The target is the alkyl hydroperoxide reductase/thiol-specific antioxidant/Mal allergen protein of Saccharophagus degradans.

Target sequence: MNRLMAFLFIVFSIQAFAQEQIEVGVKVGEKAPELSVVDAQGKPQTLASLTGEQGLVVVFFRSADWCPFCKRHLIEIKDWVKPLGEKGFNVVGVSYDSPATLAAFSKAKDINFTLLADQNVATVKAYNIVNSGYKPGDDNYGIPYPGAVIIDKAGVVRYSYFYEGYKKRVQWQTIEPALNTLTAK

Starting minibinder: QLTGREYGYRIQRVFIYMEKHGLLHDPEFKAALDRLEDEADASDDPPEYPDYPDDFDEAEVLAEVAQ

Co-folded model of the target and the binder:
Amino acid sequence: MNRLMAFLFIVFSIQAFAQEQIEVGVKVGEKAPELSVVDAQGKPQTLASLTGEQGLVVVFFRSADWCPFCKRHLIEIKDWVKPLGEKGFNVVGVSYDSPATLAAFSKAKDINFTLLADQNVATVKAYNIVNSGYKPGDDNYGIPYPGAVIIDKAGVVRYSYFYEGYKKRVQWQTIEPALNTLTAK
Amino acid sequence: QLTGREYGYRIQRVFIYMEKHGLLHDPEFKAALDRLEDEADASDDPPEYPDYPDDFDEAEVLAEVAQ
């Protein structure tokens, strides 16, 4: 078997391991695009207003209205808020939901971090995470691929990971090590 | 009392049915999904979402929603 056949086998095996991850979104080292969002009260928010002393964790999710996996994950993220805050990071969630929907979910589940409504799909487009399974005019157009970015205090993307499917979400076990490389002292 | 896997199964099949049939915004199906999630939240065993096949009995979903 020649070296070319061995190389193709290795490339295929690597792609099989990353089957649920999708290579979309802003890249590590890029300046993060601005957020085009309002909070659950309809107030505009920006990277500047949302970023903690060391940076910001932005979690993109499909819906707090109808997505059971998203709702469970948002409840789990409540436990991230304190250790993130100790490292100087805020965390926010971004979806295509209305401010009223986000307010209702936040109240019902006692969410302790900011949920943000994307405006006219602008954030999801700017972050290059529009779910290609939905087209303009579809009921669910504006859904992102679910995932997360970490943006440092200089506005630079330091982590970017997204999933094609709807069941996988970014876990604390991948977030904490990424944050530790930014705040190592 | 149901286990987290049993709650997860009930929730997932309603959700998969809703997505398959274009019902994600249907108020009756959303209310059923919310009831199941509230039941799971009230239990001691949080719901689990393993990969289930999509060949579940749809009549059971309709019975769940009708409650």
């Amino acid at each position: 078997m020649n070296r070319l056949m061995a190389f193709l086998f290795i490339v295929f095996s690597i792609q099989a391991f990353a089957q649920e991850q999708i290579e979309v979104g802003v890249k590590v080292g890029e300046k993060a695009p601005e957020l085009s969002v309002v909070d659950a009260q309809g107030k505009p928010q920006t990277l500047a207003s949302l970023t903690g002393e060391q940076g910001l964790v932005v979690v993109f999710f499909r819906s707090a209205d109808w997505c059971p996996f998203c709702k469970r994950h948002l409840i789990e993220i409540k436990d991230w808020v304190k250790p993130l805050g100790e490292k100087g990071f805020n965390v926010v969630g971004v979806s295509y939901d209305s401010p009223a929907t986000l307010a209702a979910f936040s109240k019902a589940k006692d969410i302790n971090f900011t949920l943000l409504a994307d405006q006219n799909v602008a954030t999801v487009k700017a972050y290059n995470i529009v779910n290609s399974g939905y087209k303009p005019g579809d009921d669910n157009y504006g859904i992102p691929y679910p995932g997360a970015v970490i943006i440092d205090k200089a506005g630079v993307v330091r982590y970017s990971y997204f999933y094609e499917g709807y069941k996988k979400r970014v876990q604390w076990q991948t977030i904490e090590p990424a944050l530790n490389t930014l705040t190592a002292k | 009392q149901l286990t987290g896997r049993e709650y997860g199964y009930r929730i997932q099949r309603v959700f998969i049915y809703m997505e398959k049939h274009g019902l994600l915004h249907d108020p009756e199906f959303k209310a059923a999904l919310d009831r199941l999630e509230d039941e799971a939240d009230a239990s001691d065993d949080p719901p689990e979402y393993p990969d289930y096949p999509d060949d579940f009995d749809e009549a059971e979903v309709l019975a769940e929603v009708a409650q």

The structures and outcomes that follow are all model predictions, and none has been tested in the lab.

## Round 1: Positions 12, 19, 37 and 49

The binder's Gln12 rests on the target's Phe69, its Glu19 and Glu37 form salt bridges with the target's Arg62 and Lys71, and its Tyr49 lies against the target's Pro68, Phe69 and Arg72. If we change Gln12 to Arg, Glu19 to Gln, Glu37 to Ala and Tyr49 to Trp, would binding suffer?

Result: Yes, predicted binding suffers badly, and the model cannot place the binder reliably. Removing acids that face a positively charged surface is a plausible cause.

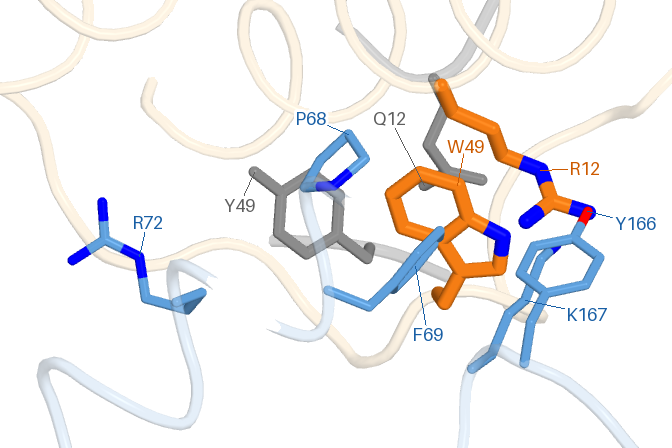
Tyr49 to Trp and Gln12 to Arg, laid onto the earlier pose near Phe69, Arg72 and Tyr166, with old side chains gray, new ones orange and target residues blue. The close-ups each come from a single predicted structure, whose polar contacts are dashed; the text follows the consensus of the predictions, so the two can differ.

## Round 2: Positions 24, 33 and 51

Binder residues Leu24, Leu33 and Asp51 meet the target's Trp66, Pro68 and Lys167, respectively. Could Leu24 to Val, Leu33 to Phe and Asp51 to Ser cost the binder some grip?

Result: Yes, the predicted grip loosens sharply, leaving no dependable pose. Resizing the leucines may spoil their fit, and serine cannot form a salt bridge.

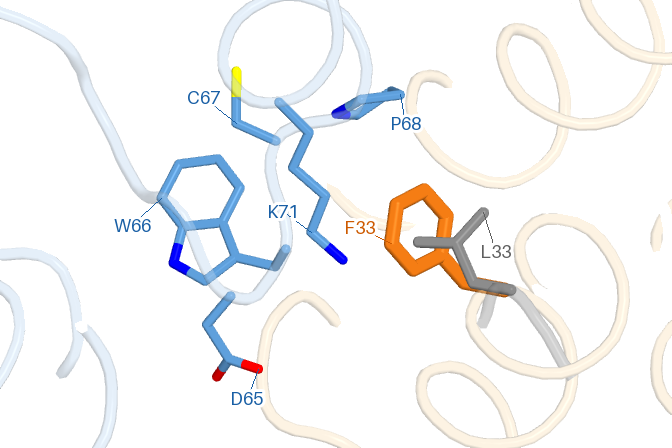
Leu33 to Phe beside the target's Trp66, Pro68 and Lys71.

## Round 3: Positions 11, 19, 37 and 52

The binder's Ile11 sits on the target's Pro68, Tyr52 grazes its Lys167, and Glu19 and Glu37 hold their salt bridges. Should Ile11 to Arg, Glu19 to Gln, Glu37 to Asn and Tyr52 to Met go into affinity maturation?

Result: No, they are predicted to undermine binding severely, and the pose is uncertain. As in round 1, both glutamates are gone, which hints that their charge matters.

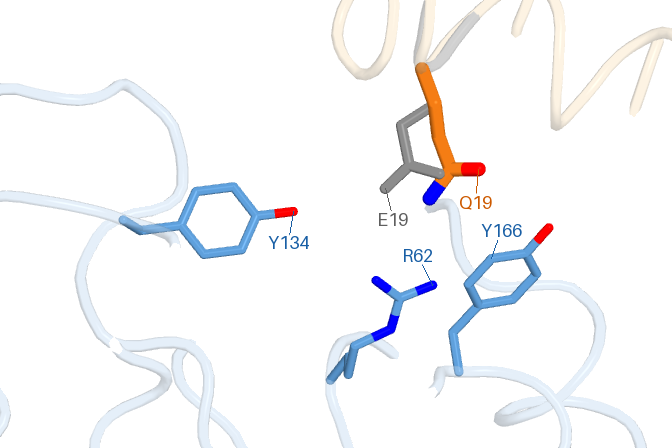
Glu19 to Gln, laid onto the earlier pose near the target's Arg62, Tyr134 and Tyr166.

## Round 4: Positions 11, 33, 34 and 37

The binder's Ile11 and Leu33 touch the target's Pro68, while Asp34 and Glu37 pair with its Lys71. If we make Ile11 to Val, Leu33 to Arg, Asp34 to Arg and Glu37 to Asp, do we lose affinity?

Result: Yes, predicted affinity falls, with no trustworthy pose. The new arginines may be repelled by Lys71.

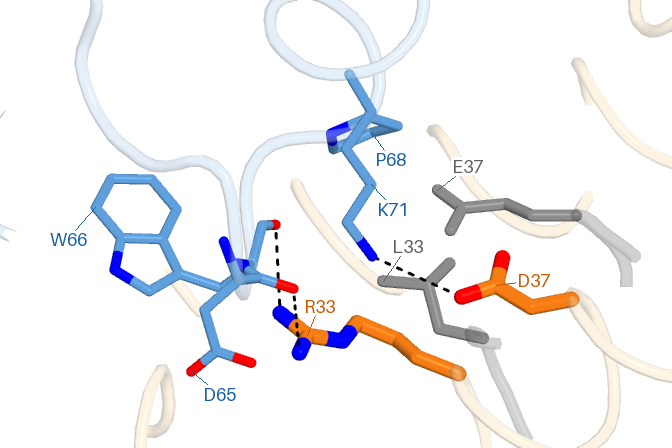
Leu33 to Arg and Glu37 to Asp near the target's Pro68 and Lys71.

## Round 5: Position 24

Leu24, in a binder loop, leans on the target's Trp66. What happens to affinity with Leu24 to Met?

Result: Predicted affinity falls. Methionine still touches Trp66, so the contacts do not explain the loss.

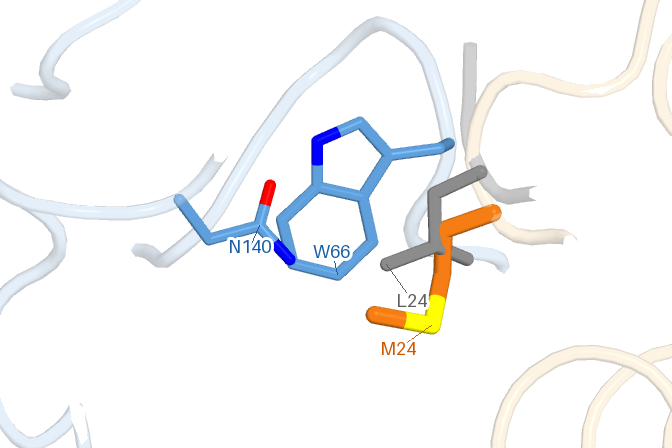
Leu24 to Met beside the target's Trp66 and Asn140.

## Round 6: Positions 12, 19 and 25

The binder's Gln12 touches the target's Phe69, Glu19 pairs with its Arg62, and His25 hydrogen-bonds to its Asn140. Would binding suffer with Gln12 to Met, Glu19 to Gly and His25 to Met?

Result: Yes, in the model it does. Met12 adds contact with the target's Tyr166, but Gly19 has no lasting partner and Met25 only brushes the target. The lost salt bridge and hydrogen bond probably outweigh the extra packing.

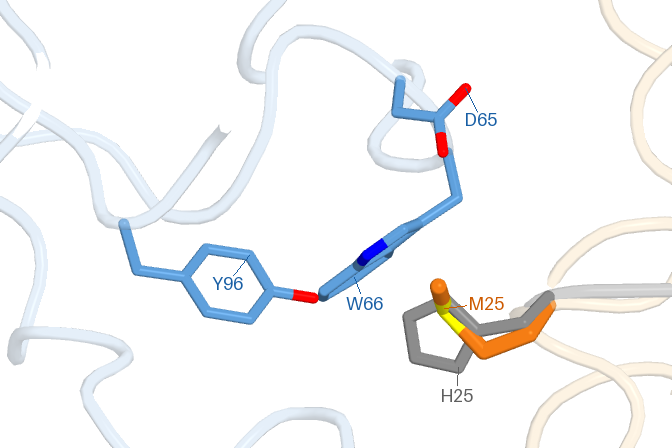
His25 to Met near the target's Asp65, Trp66 and Tyr96, with the old binder laid onto the new pose.

## Round 7: Positions 16, 24, 30 and 50

The binder's Ile16 skims the target's Tyr166, Leu24 touches its Trp66, and Lys30 pairs with its Asp65; Pro50 has no stable partner. Could Ile16 to Leu, Leu24 to Phe, Lys30 to Asn and Pro50 to Leu weaken the grip?

Result: Yes, the predicted grip loosens greatly. Without a reliable pose, there are no contacts to tell us why.

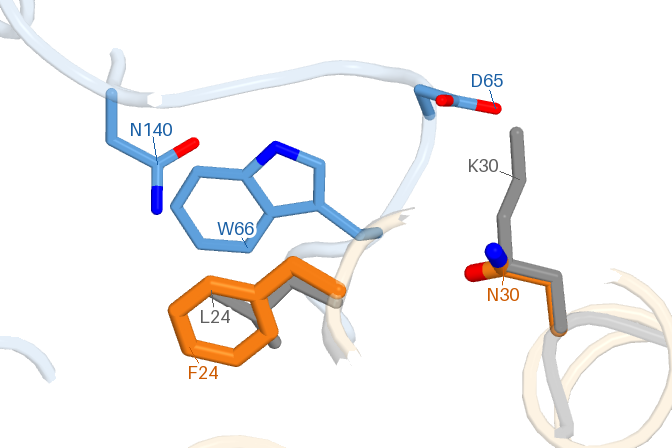
Leu24 to Phe and Lys30 to Asn, laid onto the earlier pose near the target's Asp65, Trp66 and Asn140.

## Round 8: Positions 12, 16 and 47

The binder's Gln12 and Ile16 lie by the target's Phe69 and Tyr166, and its loop residue Pro47 rests on the target's Arg72. Should Gln12 to His, Ile16 to Ala and Pro47 to Trp go into affinity maturation?

Result: Yes, they are predicted to boost binding, and this becomes the working design. Trp47 spreads over Pro68, Phe69 and Arg72, with a backbone hydrogen bond to Arg72. His12 keeps Phe69 and both packs against and hydrogen-bonds to Tyr166, which Ala16 still only skims. The binder's Asp41 loses its salt bridge to Arg72, but broader ring packing likely more than compensates.

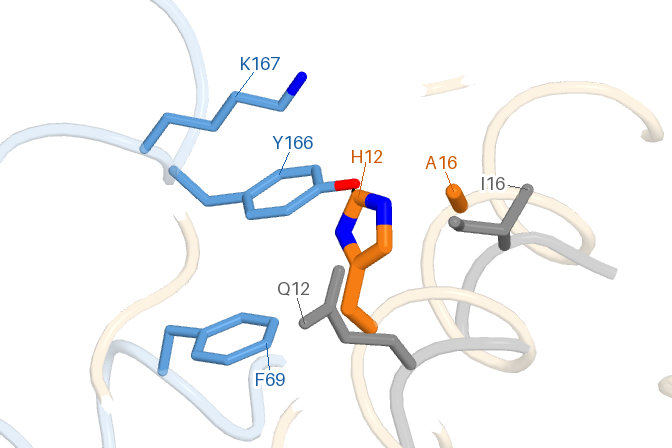
Gln12 to His and Ile16 to Ala near the target's Phe69, Tyr166 and Lys167.

## Round 9: Positions 24, 39, 49 and 50

The binder's Leu24 touches the target's Trp66, Tyr49 now meets its Arg72 and Arg169, and Pro50 its Phe69, Tyr166 and Lys167; Glu39 has no lasting contact. Do we lose affinity with Leu24 to His, Glu39 to Ala, Tyr49 to Pro and Pro50 to Tyr?

Result: No, predicted affinity rises, and all four join the working design. His24 keeps Trp66 and hydrogen-bonds to the target's Asn140, while the binder's His25 reaches the target's Asp139. Pro49 settles on Phe69 and Arg72, Tyr50 just brushes Phe69, and Ala39 stays uninvolved. The binder's His12 loses its hold on Phe69 and Tyr166. Better anchoring near Asn140 may explain the gain, though no substitution is isolated.

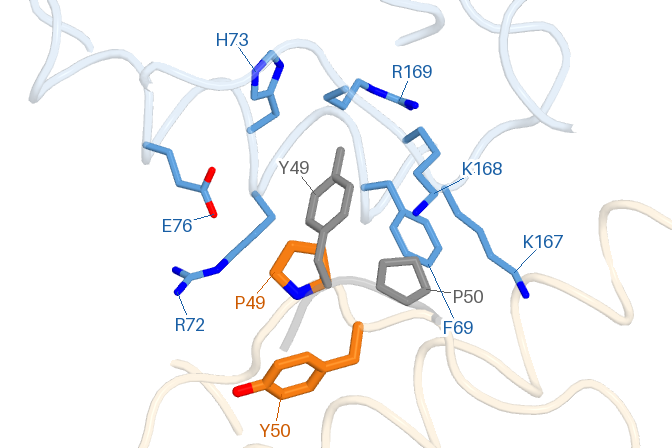
Tyr49 to Pro and Pro50 to Tyr near the target's Phe69, Arg72 and Arg169.

## Round 10: Position 41

Asp41, on the binder's second helix, forms a salt bridge with the target's Lys109. What does Asp41 to Glu do to affinity?

Result: Predicted affinity holds about steady, and Asp41 stays. Glutamate makes the same bridge, suggesting that either length will do.

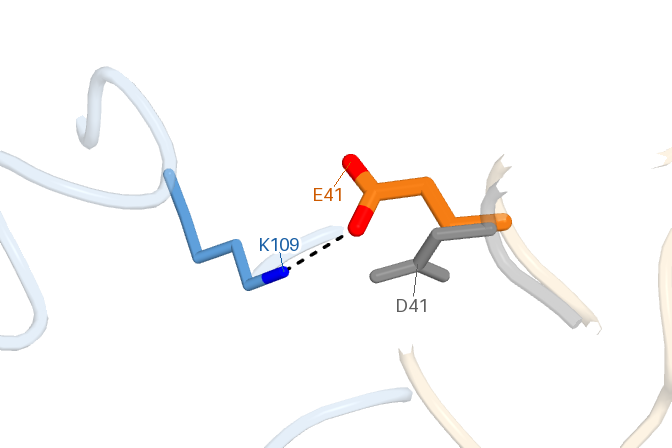
Asp41 to Glu beside the target's Lys109.

## Round 11: Positions 19, 30, 37 and 52

The binder's Glu19, Lys30 and Glu37 pair with the target's Arg62, Asp65 and Lys71, and Tyr52 makes a backbone hydrogen bond with its Lys167. Would binding suffer with Glu19 to Lys, Lys30 to Asn, Glu37 to Tyr and Tyr52 to Glu?

Result: Yes, predicted binding drops steeply and no clear pose emerges. Besides giving up those salt bridges, the variant probably sets Lys19 against the like-charged Arg62.

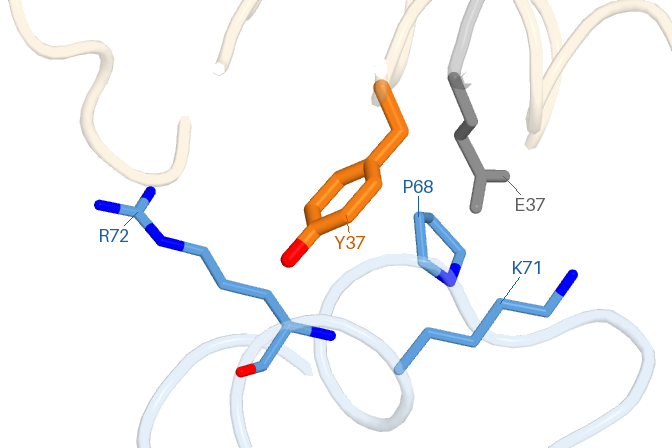
Glu37 to Tyr near the target's Pro68, Lys71 and Arg72.

## Round 12: Positions 11, 16 and 30

Binder residues Ile11, Ala16 and Lys30 face the target's Pro68, Tyr166 and Asp65. Could Ile11 to Tyr, Ala16 to Arg and Lys30 to Leu cost some grip?

Result: Yes, the modelled grip is far weaker and the pose unresolved. The larger side chains at 11 and 16 may crowd the interface, but the blame cannot be assigned from this round.

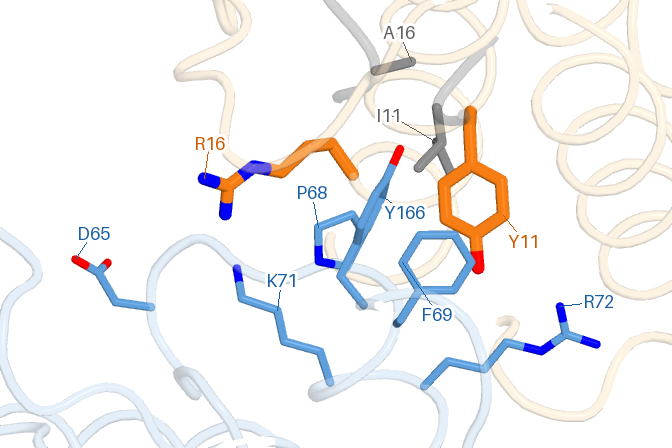
Ile11 to Tyr and Ala16 to Arg near the target's Pro68, Phe69 and Tyr166.

## Round 13: Position 24 again

The binder's His24 touches the target's Trp66 and hydrogen-bonds to its Asn140. Should His24 to Tyr go into affinity maturation?

Result: No, it is predicted to undermine binding. Tyrosine keeps the packing but hydrogen-bonds to the target's Tyr134 instead, and the binder's His25 slips off the target's Asp139. The smaller histidine ring seems to position this loop better.

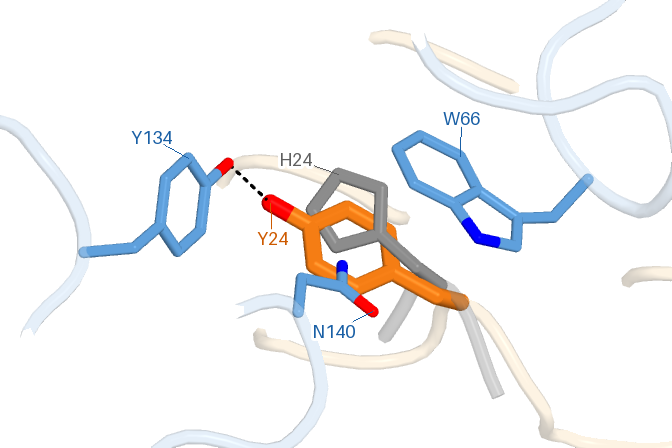
His24 to Tyr among the target's Trp66, Tyr134 and Asn140.

## Round 14: Positions 47, 51 and 54

The binder's Trp47 covers the target's Pro68, Phe69 and Arg72, while Asp51 and Asp54 pair with its Lys167. Do we lose affinity with Trp47 to Phe, Asp51 to Leu and Asp54 to Asn?

Result: Yes, predicted affinity falls. Phe47 reaches only Arg72, Leu51 finds no steady partner, and Asn54 offers Lys167 just a hydrogen bond. Both the smaller ring and the missing charges could contribute.

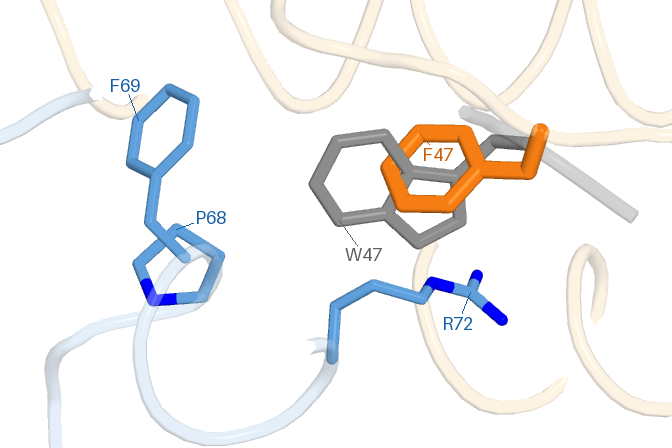
Trp47 to Phe near the target's Pro68, Phe69 and Arg72.

## Round 15: Positions 37, 47 and 54

The binder's Glu37 meets the target's Pro68 and Lys71, Trp47 spans its Pro68, Phe69 and Arg72, and Asp54 pairs with its Lys167. What happens with Glu37 to Asp, Trp47 to Tyr and Asp54 to Glu?

Result: Predicted affinity plunges, although every charge is preserved. Glu54 keeps its bridge, but Asp37 switches to Arg72, and Tyr47 touches Arg72 alone. The binder's Pro49 also leaves Phe69, so uncovering the Pro68 and Phe69 patch is a likely cause.

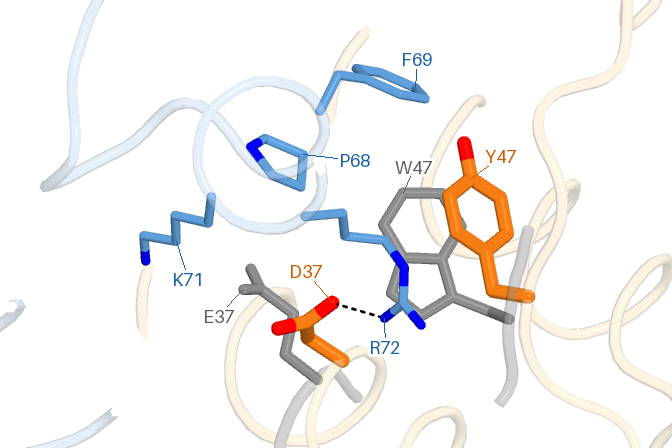
Trp47 to Tyr and Glu37 to Asp near the target's Pro68, Phe69, Lys71 and Arg72.

## Round 16: Positions 12, 30, 48 and 49

The binder's His12 grazes the target's Tyr166 and Lys167, Lys30 pairs with its Asp65, Glu48 skims its Arg72, and Pro49 rests on its Phe69 and Arg72. Would binding suffer with His12 to Lys, Lys30 to Phe, Glu48 to Asn and Pro49 to Glu?

Result: Yes, predicted binding suffers heavily, with no convincing pose. New charges beside the nonpolar Phe69 may be unwelcome.

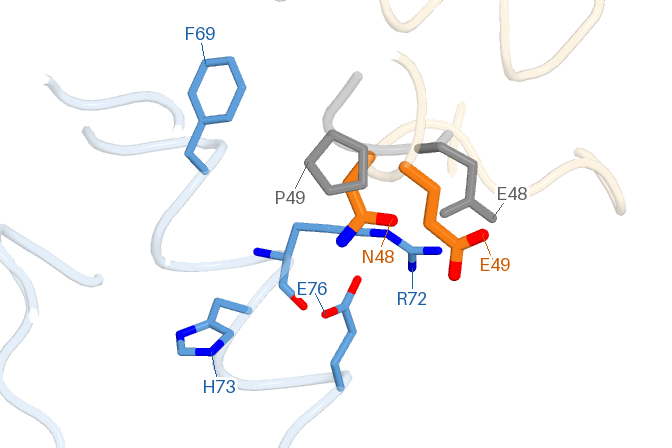
Pro49 to Glu and Glu48 to Asn, laid onto the earlier pose near the target's Phe69, Arg72 and Glu76.

## Round 17: Position 30

Lys30, on the binder's second helix, forms a salt bridge with the target's Asp65. Could Lys30 to Leu alone cost some grip?

Result: No, the predicted grip tightens, and Leu30 enters the working design. It packs against the target's Trp66, and the binder's His12 regains Phe69 and Tyr166, though its Asp34 loses the bridge to the target's Lys71. Covering tryptophan is probably worth more here than an exposed charge pair. The same substitution appeared in round 12, which points to its companions as the trouble there.

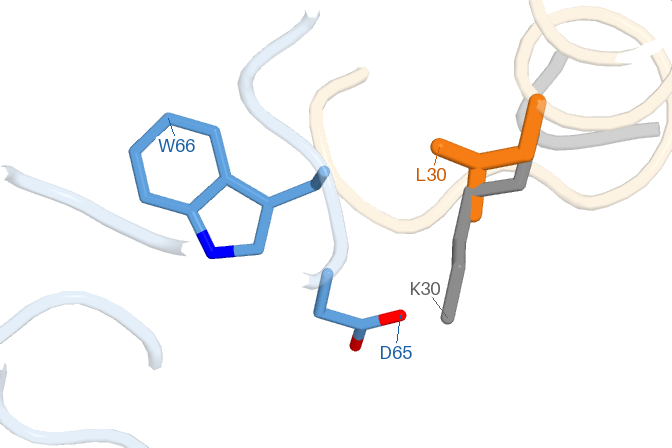
Lys30 to Leu beside the target's Asp65 and Trp66.

## Round 18: Positions 15, 34 and 51

The binder's Phe15 nestles among the target's Trp66, Cys67, Pro68, Phe69 and Tyr166. Asp34 skims the target's Lys71, and Asp51 pairs with its Lys168 and bonds backbone to backbone with its Lys167. Should Phe15 to Gln, Asp34 to Arg and Asp51 to Asn go into affinity maturation?

Result: No, predicted binding is far weaker. Gln15 retains only Pro68 and Tyr166, Arg34 holds nothing steadily, and Asn51 keeps the backbone bond but trades the salt bridge for a hydrogen bond. Losing the central aromatic ring is the likeliest cause, though it is not isolated.

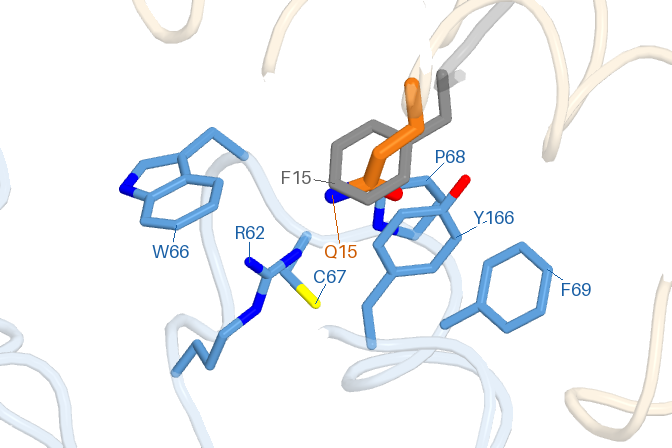
Phe15 to Gln among the target's Trp66, Cys67, Pro68, Phe69 and Tyr166.

## What the target wants

The best design comes from round 17 and carries the substitutions of rounds 8, 9 and 17. It is predicted to bind far better than the start, with a confidently modelled interface.

Final sequence: QLTGREYGYRIHRVFAYMEKHGLHHDPEFLAALDRLEDAADASDDPWEPYDYPDDFDEAEVLAEVAQ

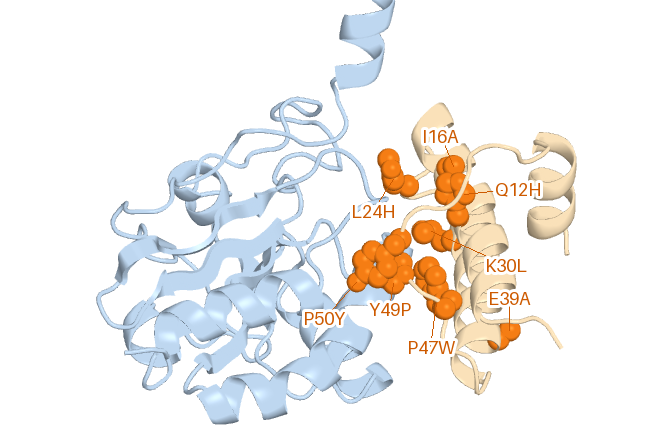
The final complex, with the target pale blue, the binder pale orange and side chains that differ from the start as orange spheres.

The predictions favor nonpolar cover for the target's Trp66, Pro68 and Phe69. On the binder, that means aromatic Phe15 at the center, aliphatic Ile11, Leu30 and Leu33 around it, and Pro49 beside the broad ring of Trp47. Histidines suit the edges, where they can both pack and hydrogen-bond: binder position 12 by the target's Tyr166, and 24 and 25 by its Asn140.

Around this core, the models favor binder acids facing target bases: Glu19 with Arg62, Glu37 with Lys71, Asp or Glu at 41 with Lys109, Asp51 with Lys168 and Asp54 with Lys167. The binder's salt bridge to the target's Asp65 is better traded for packing.

The predictions argue against removing those acids, adding positive charge near the target's bases, shrinking the rings at binder positions 15 and 47, and placing Met or Tyr at 24. Only the preferences at 24, 30 and 41 rest on single substitutions; the rest are inferred from contacts and from changes made together.